Researcher: The target is the tetrapyrrole biosynthesis glutamyl-tRNA reductase dimerisation domain-containing protein from the Parcubacteria group.

Target sequence: MKHLGIETLSKEDQREIVEGLTENILRGITIAILLRIPKEKHVRFRKLREAGDNEALTLFLQSYIPNLEAIIEEETKRIVEEFRGVVTSLEHRQLPA

Starting nanobody, numbered sequentially: QVQLVESGGGLVQAGGSLRLSCAASGITFSILSMGWYRQAPGKERELVAGIYILVDYTYYADSVKGRFTISRDNAKNTVYLQMNSLKPEDTAVYYCAAKGILGPNLLYWGQGTQVTVSS

In silico complex, binder last:
């Protein structure tokens, strides 16, 4: 596991924070997808997601974003690093200047 | 098509160990989370253990903490549940579940594997 800097919190608090972080990662990936497909295709993207047809969604996205897996990895790393930066900043604000 | 295949269930004496495996196939993008649930006769399905894949964070139901360990194969969409110090109360059908990253409300379930712990 990557160090998130929340290990001193209760397990319940850690799980809630991790759940929120995961939701933020999902939002970031969704935005990255929407930025890379034409606006007129956004309704079809949302409908495919809602229908839960993973095969159809995969084919649709691959036709517009052939490097989607790399984008998912990059967005995940970016958001996790931003989260770790916030945690580090909060720890330093608790220390005497 | 997304498929979750569980294996490793069986009959074991109390105090014994079993290792369950769950292999996910048909997912072309990242899995958000995977986990194990169990259902005993006449009871509701309950969480046993889970992992948030993207951040490699594991969590457990209180009833199994210290006895069960969830882990995953970094190279594959496979998770394991190591079950030690088994009790008759652990007798249940164990189900693997997964959520894909592009459909957070799209929870996939395996068919289940029976675990029976005799006293």
């Amino acid at each position: 596991m990557k160090h998130l800097g929340i290990e001193t919190l209760s397990k319940e608090d850690q799980r809630e924070i991790v759940e929120g972080l995961t939701e933020n990662i999902l939002r970031g990936i969704t935005i990255a997808i929407l930025l890379r497909i034409p606006k007129e295709k956004h309704v079809r993207f949302r409908k495919l997601r809602e229908a839960g047809d993973n095969e159809a969604l995969t084919l649709f996205l691959q036709s517009y974003i052939p490097n989607l897996e790399a984008i998912i990895e990059e967005e995940t790393k970016r958001i996790v690093e931003e989260f770790r930066g916030v945690v580090t900043s909060l720890e330093h604000r608790q220390l005497p200047a | 098509q997304v498929q979750l295949v569980e294996s490793g269930g069986g009959l074991v004496q109390a105090g014994g160990s079993l290792r369950l495996s769950c292999a996910a196939s048909g997912i072309t993008f990242s899995i958000l989370s995977m986990g194990w649930y169990r259902q005993a006769p006449g009871k509701e399905r309950e969480l046993v253990a889970g992992i948030y894949i993207l951040v490699d964070y594991t969590y457990y139901a209180d009833s199994v903490k210290g006895r069960f360990t969830i882990s995953r194969d970094n190279a594959k969409n496979t998770v394991y549940l190591q079950m030690n110090s088994l009790k008759p109360e652990d007798t249940a059908v164990y189900y693997c579940a997964a959520k894909g990253i592009l459909g957070p409300n799209l929870l996939y379930w395996g068919q289940g594997t029976q675990v029976t712990v005799s006293s």

Modeller: All structures and binding effects here are computed, and confirming them would take experiments.

Researcher: What happens with nanobody changes G26Q and F29Y in CDR1, plus Y52D in CDR2?

Modeller: Together they are predicted to weaken binding. Position 26 loses its backbone hydrogen bond to target N54, and Y29 trades target E69 and I72 for Q62. D52 hydrogen-bonds to target T22 but gives up the ring's packing against V18, E19 and T22. Any of these losses could matter. The starting design remains the incumbent.

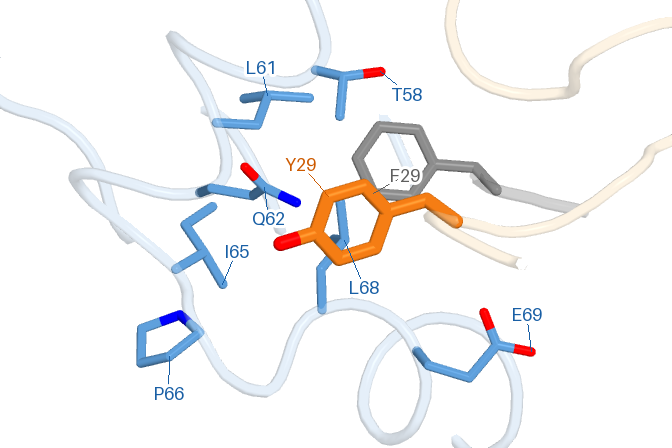
F29Y, with the old side chain gray, the new one orange and target residues, including T58, Q62 and L68, blue. Each close-up shows one of several predicted models, with close polar atoms joined by dashes; a bond that most other predictions lack is treated as absent in the text.

Researcher: What about Y57R and Y59I, with I101V in CDR3?

Modeller: Predicted affinity is much lower. The original tyrosines cover target M1, Q14, R15 and V18, while I101 meets target I29 and I72. The variant cannot be placed reliably, so lost packing or repulsion between R57 and target R15 is only conjecture.

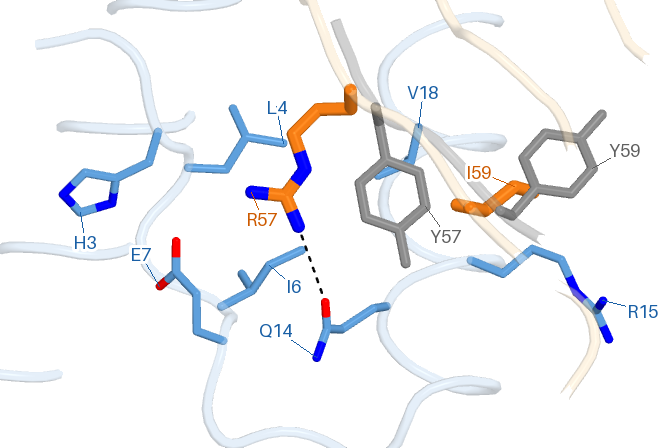
Y57R and Y59I, with target Q14, R15 and V18.

Researcher: And T28K, D56I and Y108Q?

Modeller: This set is predicted to diminish binding. T28 packs against and hydrogen-bonds to target T58, whereas the longer lysine finds no lasting partner. Position 56 still grazes target M1, and Q108 loses faint contacts with target G52 and N54. Contacts also shift elsewhere, so the cause stays unassigned.

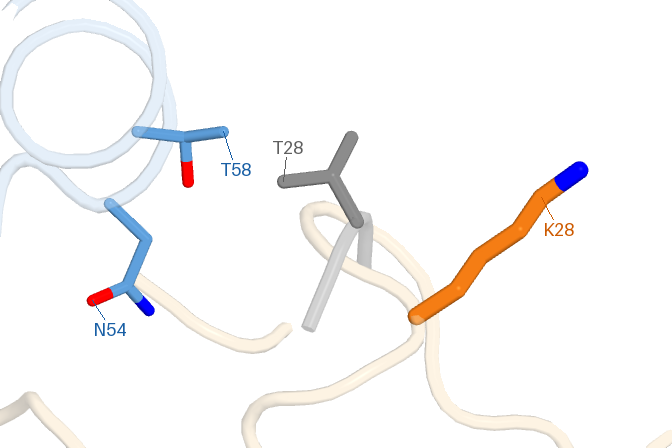
T28K beside target N54 and T58.

Researcher: What does S30L do alone?

Modeller: Predicted affinity is about the same, so serine stays. S30 only brushes target I72. Leucine reaches target T58, but the binder's T28 and F29 stop packing there, suggesting that contact is merely redistributed.

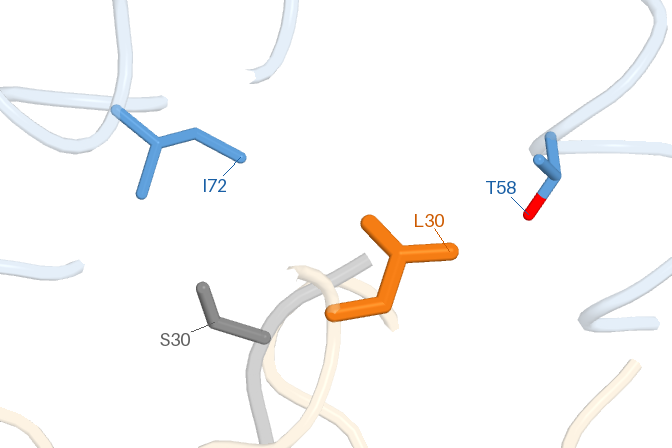
S30L with target T58 and I72.

Researcher: How does G103L in CDR3 fare?

Modeller: It is predicted to strengthen binding and enters the incumbent. Glycine has no stable contact, while leucine lies against target R49, G52, N54 and L57, where helix meets loop. Covering that surface plausibly outweighs the binder's L106 leaving target G52.

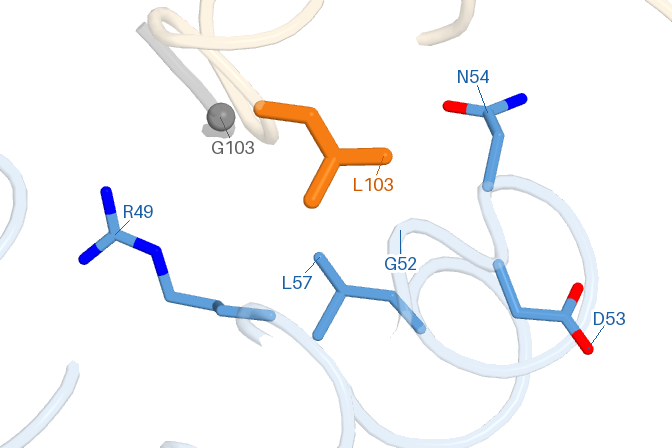
G103L among target R49, G52, N54 and L57.

Researcher: And L103F at that same position?

Modeller: Predicted binding hardly moves, and leucine is retained. The ring keeps the same partners and adds target D53, but the binder's L102 loses target L61. Leucine seems large enough already.

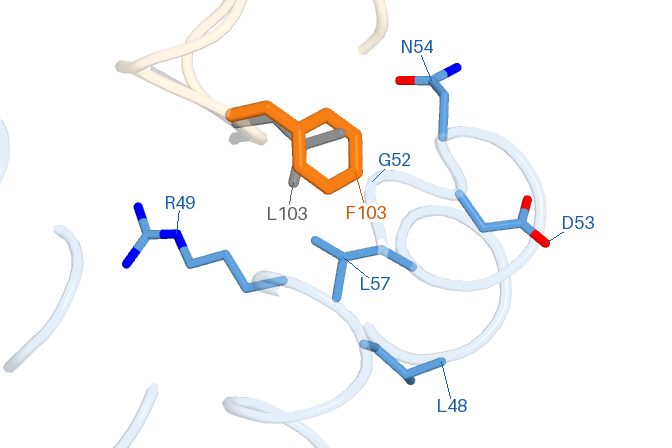
L103F with target R49, D53 and L57.

Researcher: What comes of Y57W in CDR2?

Modeller: It leaves predicted affinity essentially level, so Y57 stays. Tryptophan keeps the packing with target Q14, R15 and V18, loses M1, and swaps a hydrogen bond to the K11 backbone for one to Q14. Either ring appears to suit this helix.

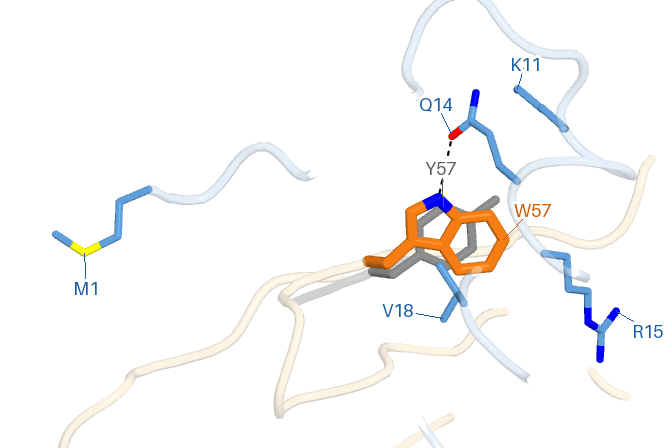
Y57W with target K11, Q14, R15 and V18.

Researcher: The next round combines D56L, Y59W and Y108D. What results?

Modeller: They are predicted to weaken binding sharply. Position 56 shifts its glancing contact from target M1 to K2, position 59 still rests on target R15, and D108 no longer skims target N54. Elsewhere, the binder's T28 and Y52 lose hydrogen bonds to target T58 and E19, respectively. Those indirect losses may contribute, but no single change can be blamed.

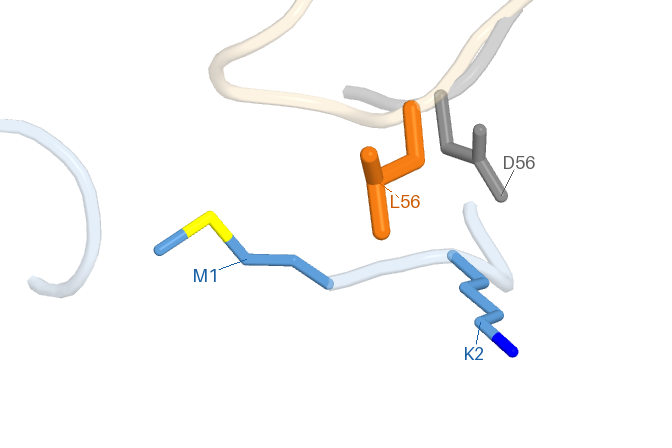
D56L near target M1 and K2.

Researcher: What about P104R in CDR3?

Modeller: Predicted affinity is lower. Proline sits against target L26, while arginine settles on nothing. The binder's Y108 gains a hydrogen bond to target N54, but Y52 loses its bond to target E19 and L102 leaves target L61. Proline probably offers both a nonpolar surface and a useful loop shape.

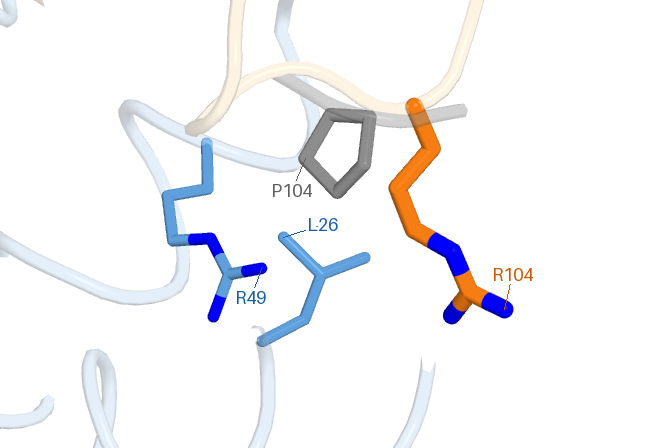
P104R with target L26 and R49.

Researcher: How do S30F, V55L and L102F perform together?

Modeller: They are predicted to boost binding, and all three carry forward. Where serine only grazes target I72, F30 meets target T58, L68, E69 and I72. L55 extends from target L21 to V18 and I25. F102 keeps target L57 and L61 and adds I33 and L68. Larger nonpolar side chains appear to cover these helices more fully, although the binder's T28 loses its hydrogen bond and F29 loses packing. The credit belongs to the set.

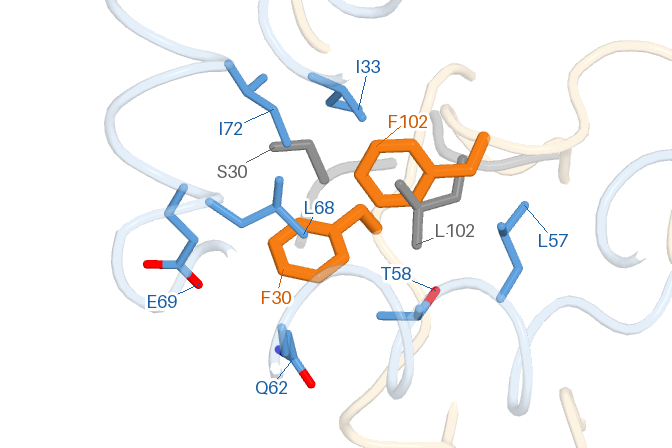
L102F and S30F among target I33, L57, T58, L68 and I72.

Researcher: And D56G in CDR2?

Modeller: There is no appreciable predicted effect, so aspartate stays. Packing against target M1 fades to a light touch, perhaps offset by the binder's L106 regaining target G52.

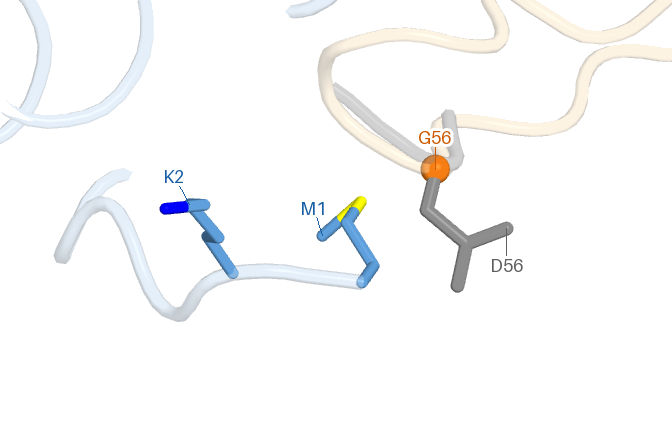
D56G beside target M1 and K2.

Researcher: What does Y108N in CDR3 do?

Modeller: Predicted affinity is similar, and the incumbent stands. Both side chains only skim target N54, suggesting that the ring contributes little.

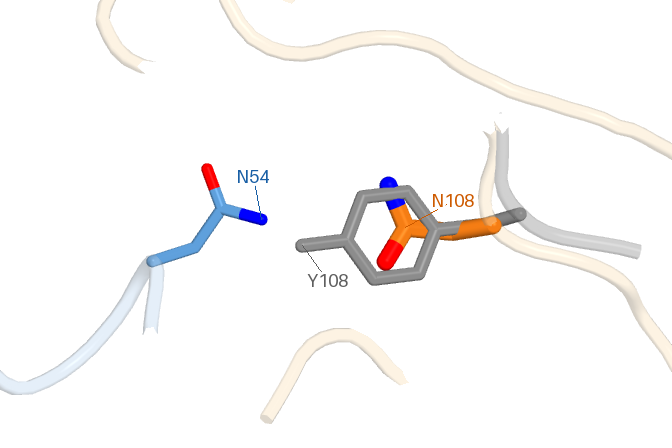
Y108N near target N54.

Researcher: What happens with F29L, L54I and L103S?

Modeller: The combination is predicted to diminish binding greatly. L29 brushes target Q62 and E69, where F29 now lacks a steady partner, and I54 firms up a marginal contact with target I25. Serine, however, keeps only traces of L103's packing around target R49 and N54 and loses D53 and L57. That is a likely cause, given the G103L result, though the binder's Y52, I101 and F102 also lose interactions.

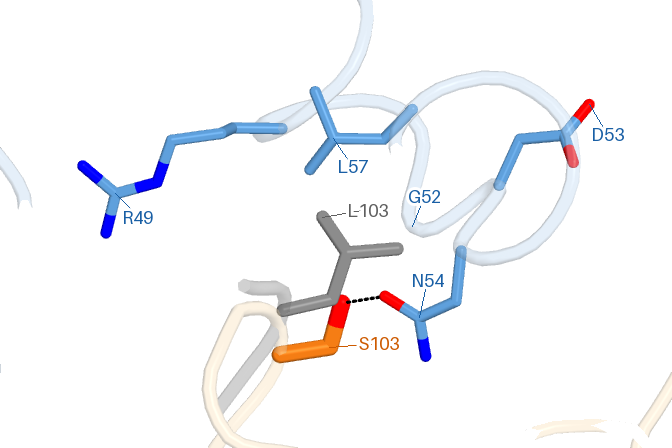
L103S with target R49, G52, N54 and L57.

Researcher: And F29L with F30M and Y52D?

Modeller: Binding is predicted to weaken. L29 picks up target E69 as M30 loses it. D52 hydrogen-bonds to target T22 but forfeits tyrosine's packing on V18 and E19 and its bond to E19, whose negative charge may repel aspartate. New contacts from the binder's I27 apparently fail to offset the combined losses.

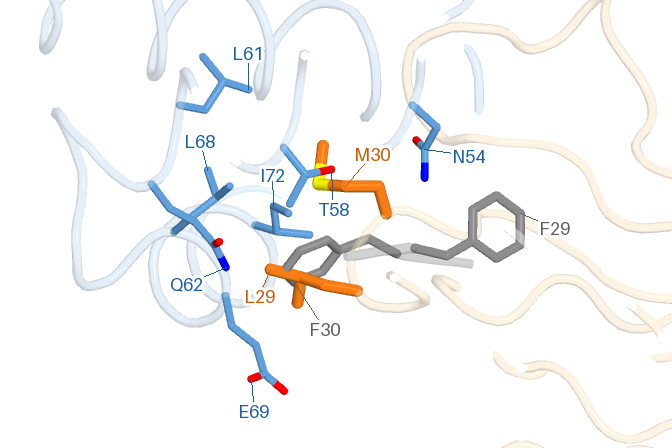
F30M and F29L with target T58, L68, E69 and I72.

Researcher: What about F30L alone?

Modeller: Predicted affinity is lower, so F30 stays. Leucine retains target L68, E69 and I72 but misses T58. The broader aromatic ring seems to fit between these helices better.

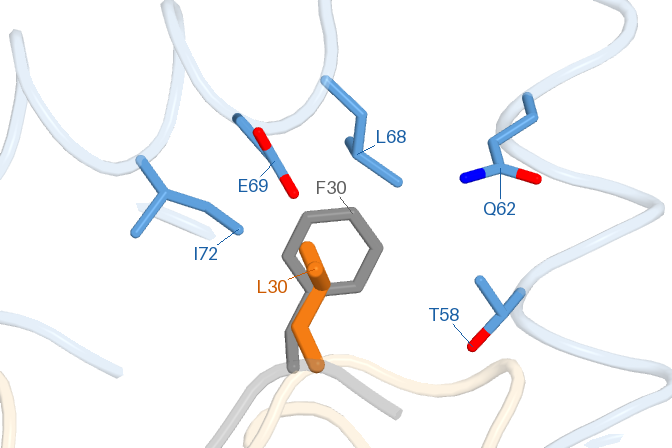
F30L among target T58, L68, E69 and I72.

Researcher: How does G100L in CDR3 turn out?

Modeller: It is predicted to strengthen binding and joins the incumbent. Leucine rests against target N54, where glycine has no lasting contact. Hydrogen bonds appear from the binder's T28 backbone to target N54 and from Y57 to the target's K11 backbone, while F102 trades target L57 for I29. The side chain may both fill space and settle the surrounding loops.

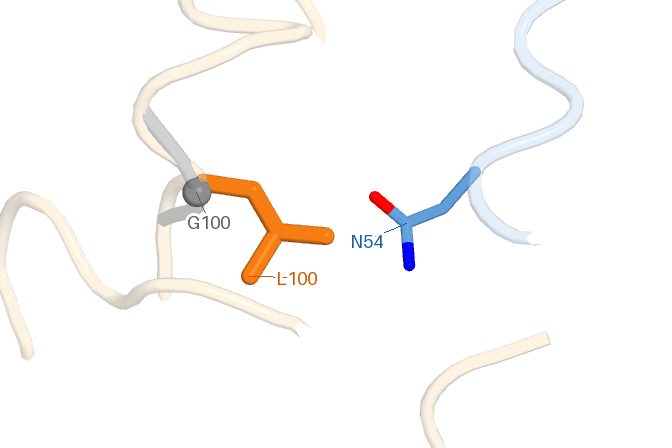
G100L beside target N54.

Researcher: And Y57F?

Modeller: Predicted binding is practically unchanged, and tyrosine is kept. Phenylalanine preserves the packing with target M1, Q14, R15 and V18 without the hydrogen bond to K11. The ring therefore seems to matter more than the hydroxyl.

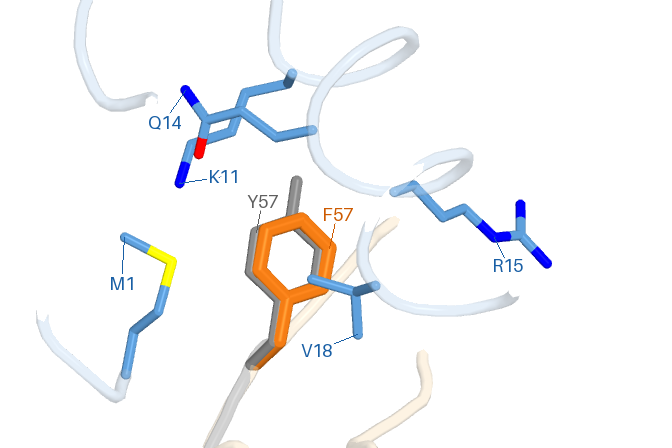
Y57F with target M1, K11, Q14, R15 and V18.

Researcher: Which design is best overall?

Modeller: The one carrying S30F, V55L, G100L, L102F and G103L. Its predicted affinity is far higher than the starting design's, and its interface is modelled with confidence.

Final sequence: QVQLVESGGGLVQAGGSLRLSCAASGITFFILSMGWYRQAPGKERELVAGIYILLDYTYYADSVKGRFTISRDNAKNTVYLQMNSLKPEDTAVYYCAAKLIFLPNLLYWGQGTQVTVSS

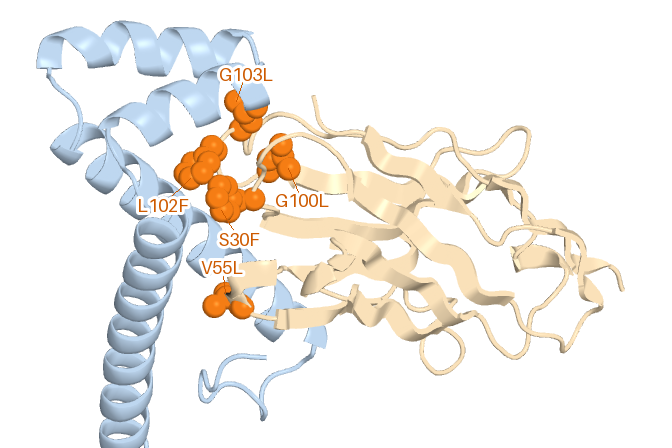
The final complex, with the target pale blue, the binder pale orange and side chains that differ from the start as orange spheres.

Researcher: What does this target want from a binder?

Modeller: The predictions favor broad nonpolar coverage of its helices by all three binder loops. In CDR1, that means phenylalanine at 30 against target L68, E69 and I72. In CDR3, it means leucine rather than glycine at 100 and 103, around target N54, with no benefit from a ring at 103. The binder's I101 and F102 cover hydrophobic surface around target I72, and P104 covers target L26.

In CDR2, the favored design has an aromatic ring at 57 along target Q14, R15 and V18, Y59 against target R15, Y52 hydrogen-bonded to target E19, and L55 against target V18, L21 and I25. Support for binder positions 52, 55, 59, 101 and 102 comes only from contacts and combined changes, while 56 and 108 each tolerate a smaller residue.

The predictions argue against shrinking F30 or replacing P104 with arginine. With less certainty, they also disfavor serine at binder position 103 and charged side chains in place of T28, Y52 or Y57.